Mutating a nanobody against a ricin B lectin domain protein

The target is a ricin B lectin domain-containing protein from Neoptera, possibly a single domain of it: MPYFYIQNIEIELVLDLKEAEDEGEDEVLMYPYHGGPNQLWEYKDGMIYSKHNGLVLDLNVETGNVSTHEAHGGPNQKWHFDEDGTIRSDVEDLVLDISEGRIEPGTRVIGYSKHGGPNQIFRMVTVDEE

The starting nanobody, numbered sequentially rather than by an antibody scheme: EVQLVESGGGLVQPGGSLRLSCTASGMDISSRQVGWYRQAPGNQRELAATITSKGRIYYADSVKGRFTISRDKNTVYLQMNSLKPEDTAVYYCHLVDERGIFNGVSYWGQGTQVTVSS

In silico complex, binder last:
């Protein structure tokens, strides 16, 4: 499957991996597209891999935070691109969600109960000119 | 197939201005995602400015207040004022062709060189 970026259909910002500057955890944020590897993803084995570091999108079930971690294939790392534009976790119908429906660059991405609002609807944009 | 052609680059002195144009042949881009990106030698490509399909505009912090993005039916523009040597780069036009509600394909132009040097 080719690389793609994941864009919210309402605000048109994309999932952006921000590496921790220190020993903190990486963050997944909404940011304007620039084409760097930290905004590009690959889908394989039900998991979403970052081109930047080779880690997978990982939902922390206790906090709802989305970050990247080494792949282990658990349900909190399994995602489905549903026909309604939601990106659904194997964990209890949680979907990718822009925190609090905010529209500003740098807003955090979380897992949240599906409600179908625009802050939960995404498109995949293929980057095919290699 | 969509083709993007950039023009308007060149050599300019610090403090000068340039206006870049990017034309999408045979496509109305007035409601499409379009933007300008730049890449200096040895660096990763970075955002300069983008317009969303709904008209929201984002600028990189390094160009805010100096660059202005705009568009018409088939052309996107980048007005670059108060140019600095740090703005030297190849500038690329970017377009998203939406293939459905939940899918798209991105296209890049071939680039136009901007050089800011005394």
């Amino acid at each position: 499957m080719p690389y793609f970026y994941i864009q919210n259909i309402e605000i048109e910002l994309v999932l952006d991996l921000k590496e921790a500057e220190d020993e903190g955890e990486d963050e997944v944020l909404m940011y304007p597209y620039h084409g760097g590897p930290n905004q590009l993803w690959e889908y394989k084995d039900g998991m979403i891999y970052s081109k930047h570091n080779g880690l997978v999108l990982d939902l922390n079930v206790e906090t709802g935070n989305v970050s990247t971690h080494e792949a282990h294939g658990g349900p909190n790392q399994k995602w489905h691109f549903d026909e309604d534009g939601t990106i659904r976790s194997d964990v209890e119908d949680l979907v990718l969600d822009i925190s609090e429906g905010r529209i500003e660059p740098g807003t955090r991405v979380i897992g949240y109960s599906k409600h179908g609002g625009p802050n939960q609807i995404f498109r995949m944009v293929t980057v095919d000119e290699e | 197939e969509v083709q993007l052609v950039e023009s308007g680059g060149g050599l300019v002195q610090p403090g000068g201005s340039l206006r870049l144009s990017c034309t999408a042949s045979g496509m109305d881009i007035s409601s499409r995602q379009v933007g300008w990106y730049r890449q200096a030698p040895g660096n990763q490509r970075e955002l300069a400015a983008t317009i969303t399909s709904k008209g929201r505009i984002y600028y990189a912090d390094s160009v805010k207040g100096r660059f202005t993005i705009s568009r018409d039916k088939n052309t996107v523009y980048l007005q670059m004022n108060s140019l600095k040597p740090e703005d030297t780069a190849v500038y690329y036009c970017h377009l998203v062709d939406e293939r459905g509600i939940f899918n798209g394909v991105s296209y890049w132009g071939q680039g136009t060189q901007v050089t800011v040097s005394s």

Every structure and outcome here is computed rather than measured, with each effect judged by comparing predicted interfaces.

The first mutant combines K54D in CDR2 with F102L in CDR3, and is predicted to diminish binding relative to the starting design, which remains the incumbent. Binder K54 forms a salt bridge with target E10, while binder F102 lies against target E83, D84, G85 and I121. The mutant cannot be placed reliably. Aspartate may repel E10, but this pair alone cannot assign blame.

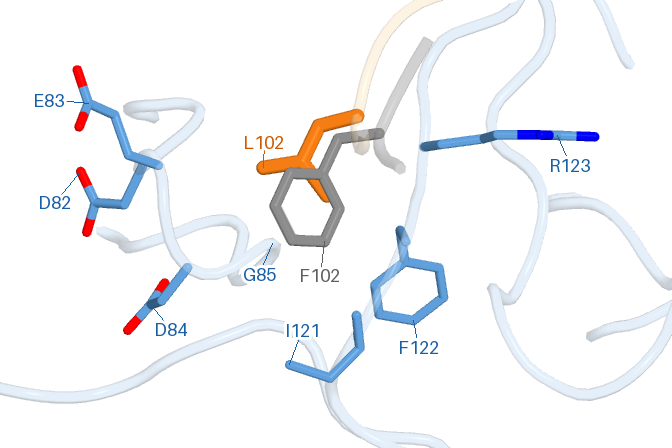
F102L is shown near target E83, D84, G85 and I121, with the old side chain gray, the new one orange and target residues blue. In every panel, a dashed line is a polar contact in that particular model; some don't hold up in repeat predictions, and the text doesn't count them.

G104I, in CDR3, is predicted to be damaging. The glycine's backbone hydrogen-bonds to the backbones of target M124 and T126, as neighboring strands do in a sheet. With isoleucine, no dependable pose emerges. Its side chain branches right beside the backbone and may fit this pairing poorly.

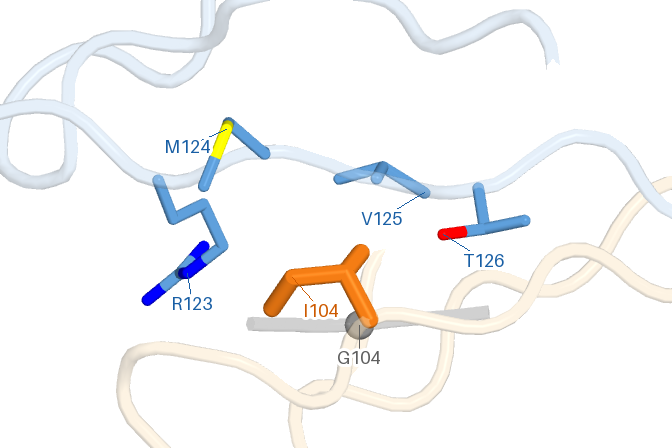
G104I is overlaid on the incumbent's pose beside target R123 through T126.

The CDR3 pair G104W and S106H is expected to give a much weaker binder. Both original residues bond to the target strand through their backbones, binder S106 pairing with target T126. The mutant has no convincing placement, and either new ring could be disturbing that pairing.

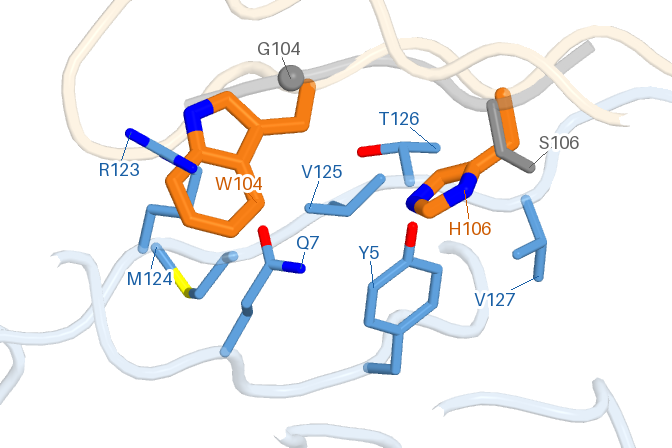
G104W and S106H are overlaid on the incumbent's pose near target Y5, Q7 and R123 through V127.

For Y58H in CDR2, the predicted effect is strongly negative. The tyrosine hydrogen-bonds to the backbone of target I11 and rests against target L13, P32 and P105. Histidine leaves the pose uncertain, perhaps because it is too short and polar to replace those contacts.

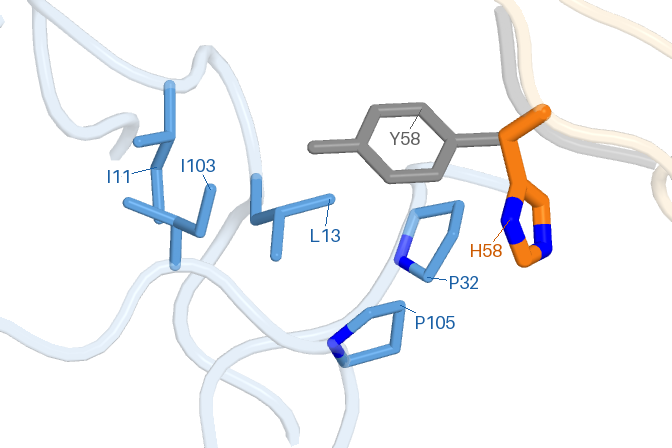
Y58H is overlaid on the incumbent's pose among target I11, L13, P32 and P105.

Combining S53K in CDR2 with G104F in CDR3 is predicted to be harmful. Binder S53 hydrogen-bonds to target E12, and binder G104 pairs with the target strand. Lysine might seem a good partner for glutamate, but the modelled complex is too uncertain to show what either substitution does.

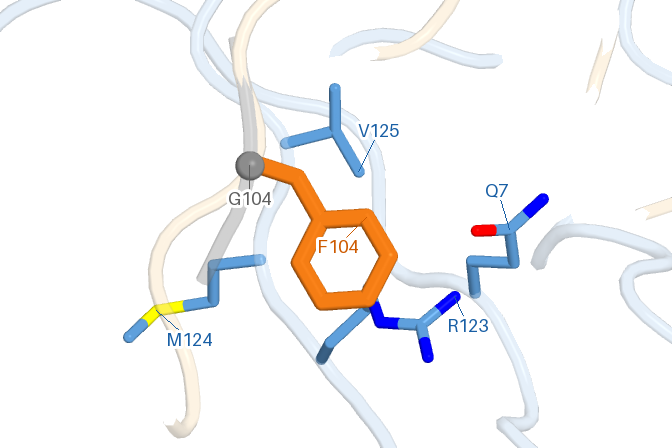
G104F is overlaid on the incumbent's pose near target Q7, R123, M124 and V125.

F102L on its own is predicted to boost binding, and becomes the incumbent. Leucine keeps the backbone bond to target M124 and still touches target E83 and G85, while giving up D84 and I121. A smaller hydrophobic side chain may sit more comfortably here. The result also points to K54D as the liability in the first mutant.

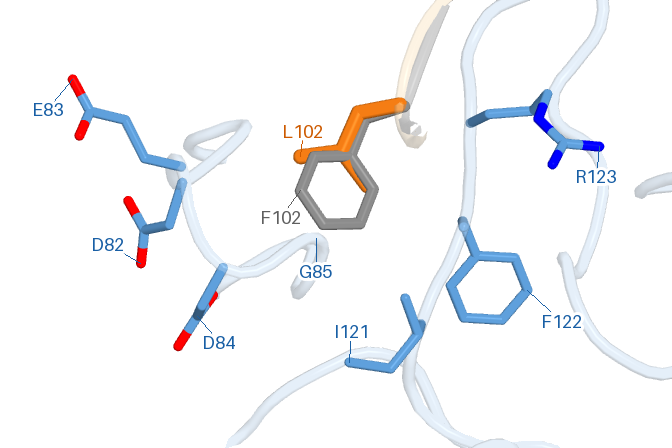
F102L is shown beside target E83, D84, G85 and I121.

H94F, at the base of CDR3, is predicted to be very damaging. The histidine lies against target Y33, and the phenylalanine mutant finds no settled pose. An aromatic ring is apparently not enough, so histidine's smaller size or polarity may matter.

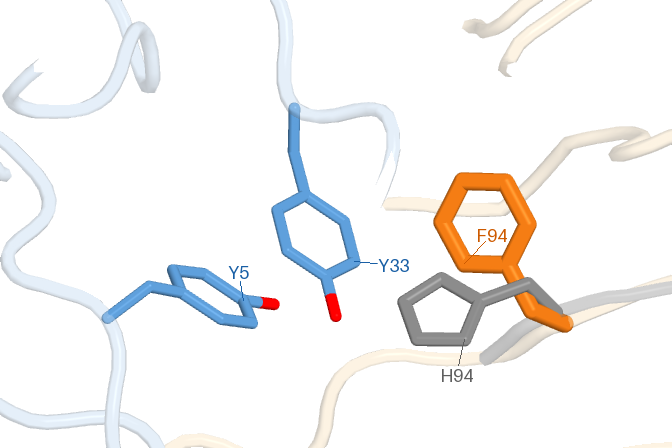
H94F is overlaid on the incumbent's pose next to target Y5 and Y33.

Y58V with H94Y is predicted to diminish binding sharply. These mutations replace the binder rings that meet target L13, P32 and P105 on one side and target Y33 on the other. No trustworthy pose remains, echoing the single mutants at both positions.

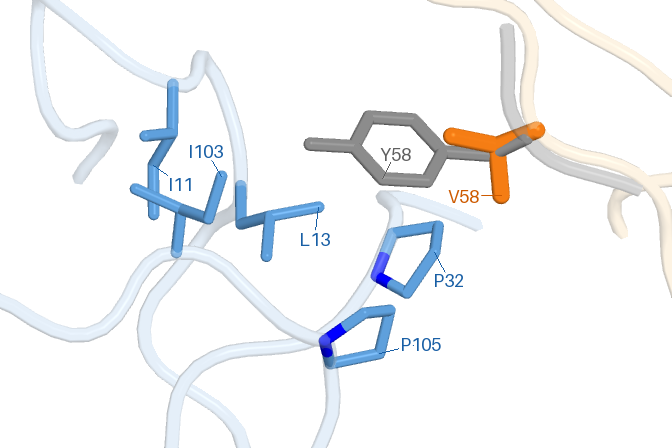
Y58V is overlaid on the incumbent's pose among target I11, L13, P32 and P105.

The mutant carrying H94M and G104I is expected to be a far weaker binder. It removes the ring facing target Y33 and repeats an unfavorable substitution along the target strand. Its placement is unresolved, as is each mutation's share of the loss.

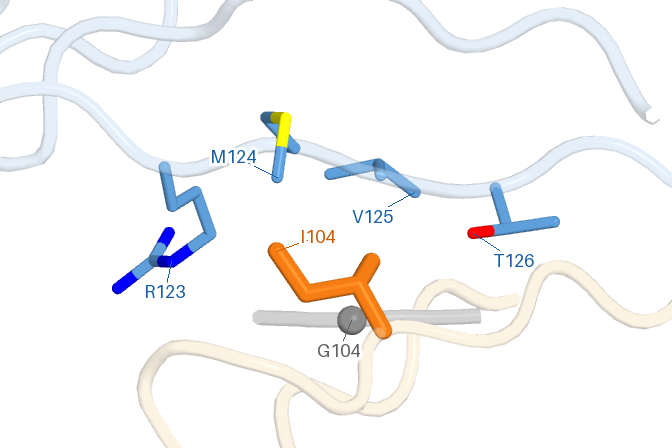
G104I is overlaid on the incumbent's pose along target R123 through T126.

V96K and E98W, both in CDR3, are together predicted to be very harmful. Binder V96 touches target V125, and binder E98 forms a salt bridge with target R123. The mutant has no reliable pose, plausibly because it puts a charge against a hydrophobic residue while removing a favorable charge pair.

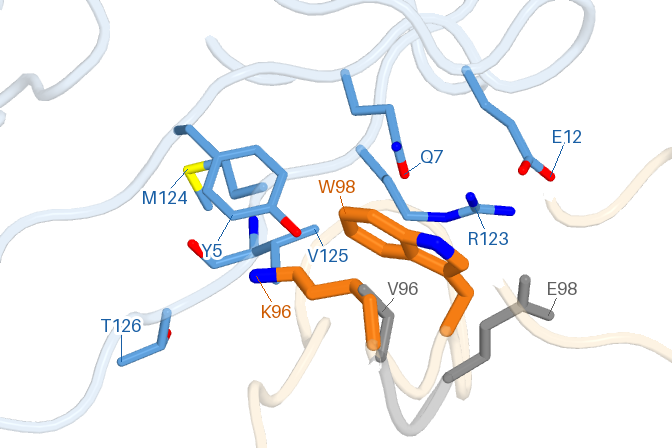
V96K and E98W are overlaid on the incumbent's pose near target E12, R123 and V125.

S53W in CDR2 with S106E in CDR3 is predicted to be advantageous, and both join F102L in the incumbent. Binder W53 trades the serine's bonds to target E12 for a hydrogen bond to the backbone of target I9, and lies against I9 and R123. Binder E106 keeps the backbone pairing with target T126, while its longer side chain reaches target V127 and hydrogen-bonds to target Y33. Either mutation could supply the gain.

The surrounding contacts shift too. Binder Q44 now bonds to target H34 and binder R56 meets target I11, while binder Y37, K54 and Y58 lose hydrogen bonds to the target backbone.

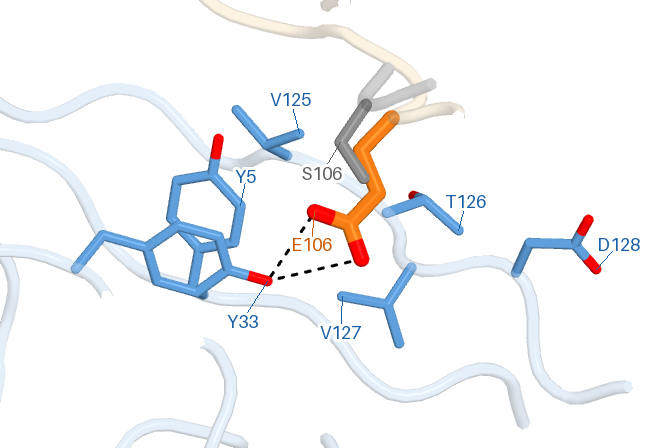
S106E is shown with target Y33, T126 and V127.

R56K in CDR2 with N103Q in CDR3 is predicted to be tolerated, with no clear change, so the incumbent stays. The lysine loses the arginine's contact with target I11, and the glutamine only grazes target M124, as asparagine does. Shifts elsewhere, including binder Y58 meeting target I11, may compensate.

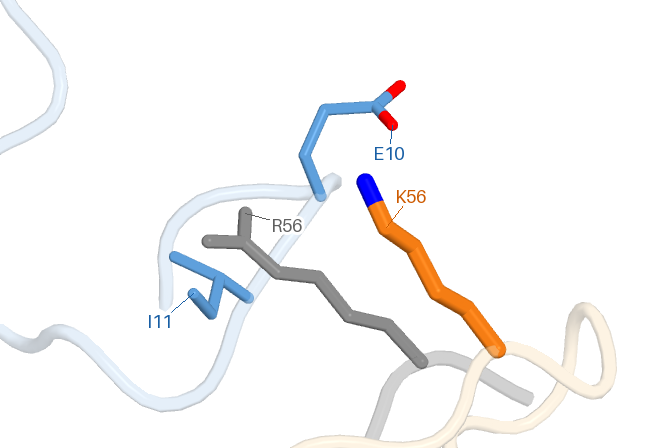
R56K is shown beside target E10 and I11.

The reversions L102F and E106S together have a strongly negative predicted effect. Phenylalanine touches more of the target than leucine, including I9, I121 and R123. Serine loses target Y33 and V127 but adds a backbone bond to target D128. Losing the glutamate's reach may contribute, and the phenylalanine result again suggests that broader contact need not mean a better fit.

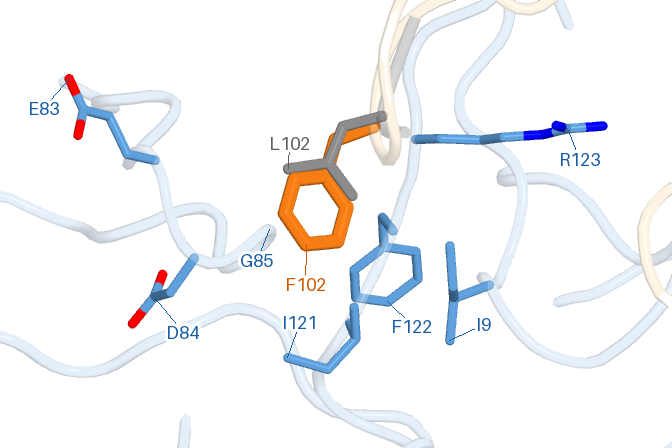
L102F is shown among target I9, E83, D84, G85, I121 and R123.

N103R with E106N, in CDR3, is predicted to be highly damaging. Binder N103 makes only glancing contact with target M124, whereas binder E106 engages target Y33 and V127. Asparagine may be too short to do the same, but the mutant cannot be positioned with confidence and the arginine may also contribute.

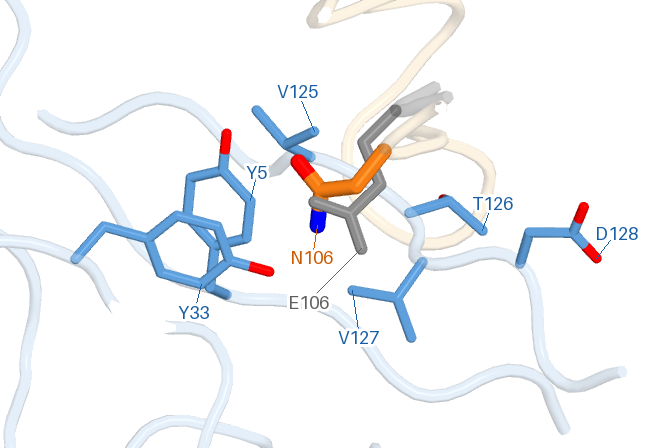
E106N is overlaid on the incumbent's pose near target Y33, T126 and V127.

Q33Y in CDR1 with L102Q in CDR3 is expected to make a much weaker binder. Binder Q33 hydrogen-bonds to target Q7, and binder L102 sits against target G85. The new pose is doubtful. Tyrosine may disrupt the hydrogen bond, or glutamine may be too polar for the leucine's place.

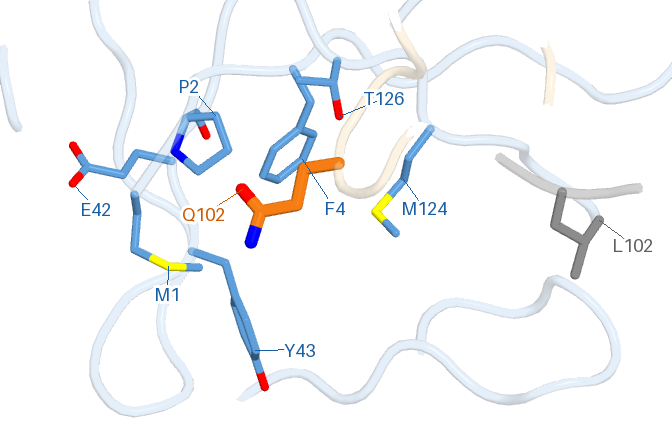
L102Q is overlaid on the incumbent's pose with target F4, M124 and T126.

Y58F in CDR2 with I101F in CDR3 is predicted to diminish binding greatly. In the incumbent, Y58 leans on target E12, and I101 just brushes target I9 and R123. The mutant yields no credible pose, and these modest contacts do not explain so large a loss.

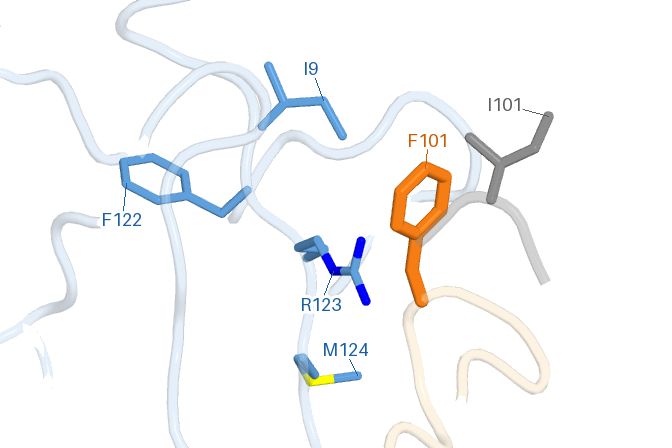
I101F is overlaid on the incumbent's pose near target I9 and R123.

The adjacent CDR3 mutations N103W and G104L are predicted to boost binding greatly, and both enter the incumbent. Where asparagine hardly reaches target M124, tryptophan covers a hydrophobic patch of target F4, F81 and M124. Leucine preserves the backbone bonds to target M124 and T126 and adds side-chain contact with target R123 and V125. Binder I101 also gains a backbone hydrogen bond to target R123.

Burying nonpolar surface around an intact strand pairing probably explains the gain, though neither mutation is tested alone. Binder position 104 evidently can hold a sizable side chain, at least when it is leucine next to W103.

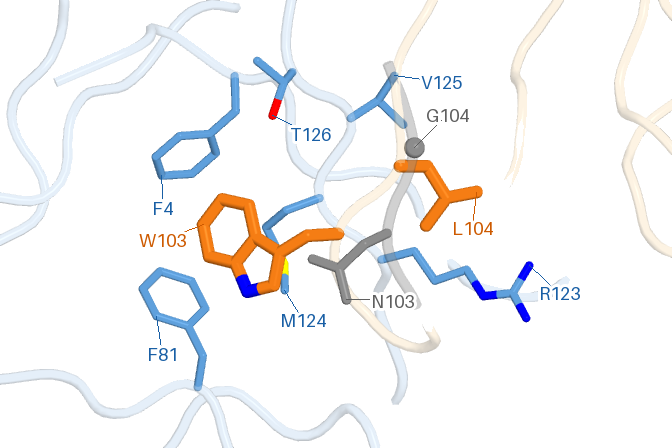
N103W and G104L are shown with target F4, F81 and R123 through T126.

V96L, in CDR3, is predicted to be very harmful, and is not kept. Leucine touches target V125 just as valine does, and new contacts appear elsewhere, including a hydrogen bond from binder E106 to target Y5. The contacts do not account for the loss.

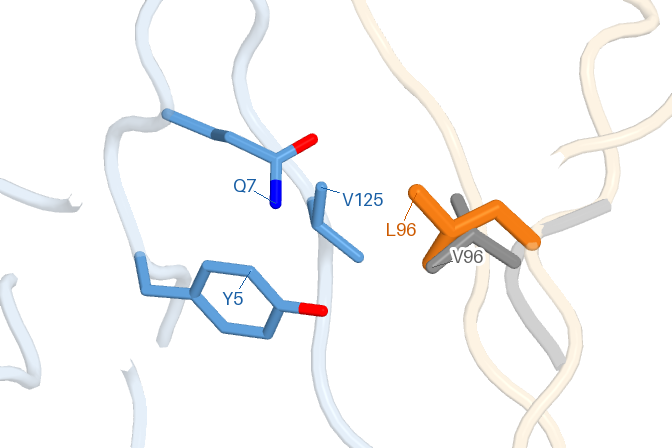
V96L is shown beside target Y5, Q7 and V125.

The best design overall carries S53W, F102L, N103W, G104L and S106E. Its interface is modelled with confidence, and it is expected to be a much stronger binder than the start.

Its sequence is: EVQLVESGGGLVQPGGSLRLSCTASGMDISSRQVGWYRQAPGNQRELAATITWKGRIYYADSVKGRFTISRDKNTVYLQMNSLKPEDTAVYYCHLVDERGILWLVEYWGQGTQVTVSS

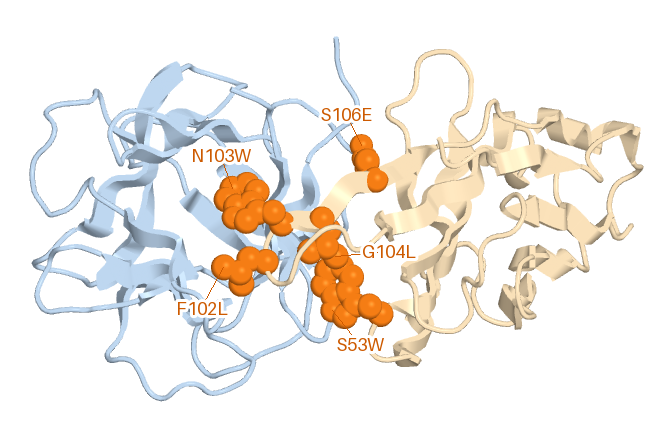
The final complex shows the target in pale blue and the binder in pale orange, with side chains that differ from the start as orange spheres.

Against this target, the predictions favor a CDR3 whose backbone pairs with target M124 and T126 through binder positions 102, 104 and 106. Along that stretch they prefer leucine to phenylalanine at 102, tryptophan at 103 over target F4 and F81 together with leucine at 104, and glutamate at 106 reaching target Y33. That glutamate arrives with a tryptophan at binder position 53, which covers target I9 and R123.

Around this core, the predictions favor keeping binder H94 against target Y33, the compact binder V96 against target V125, and tyrosine at binder position 58, since even conservative single changes there are very costly. Paired mutants suggest, less firmly, keeping binder E98 for its salt bridge to target R123 and binder Q33 for its hydrogen bond to target Q7. The predictions disfavor aspartate at binder position 54 and isoleucine at 104, as well as aromatic residues at 104 in the combinations tried.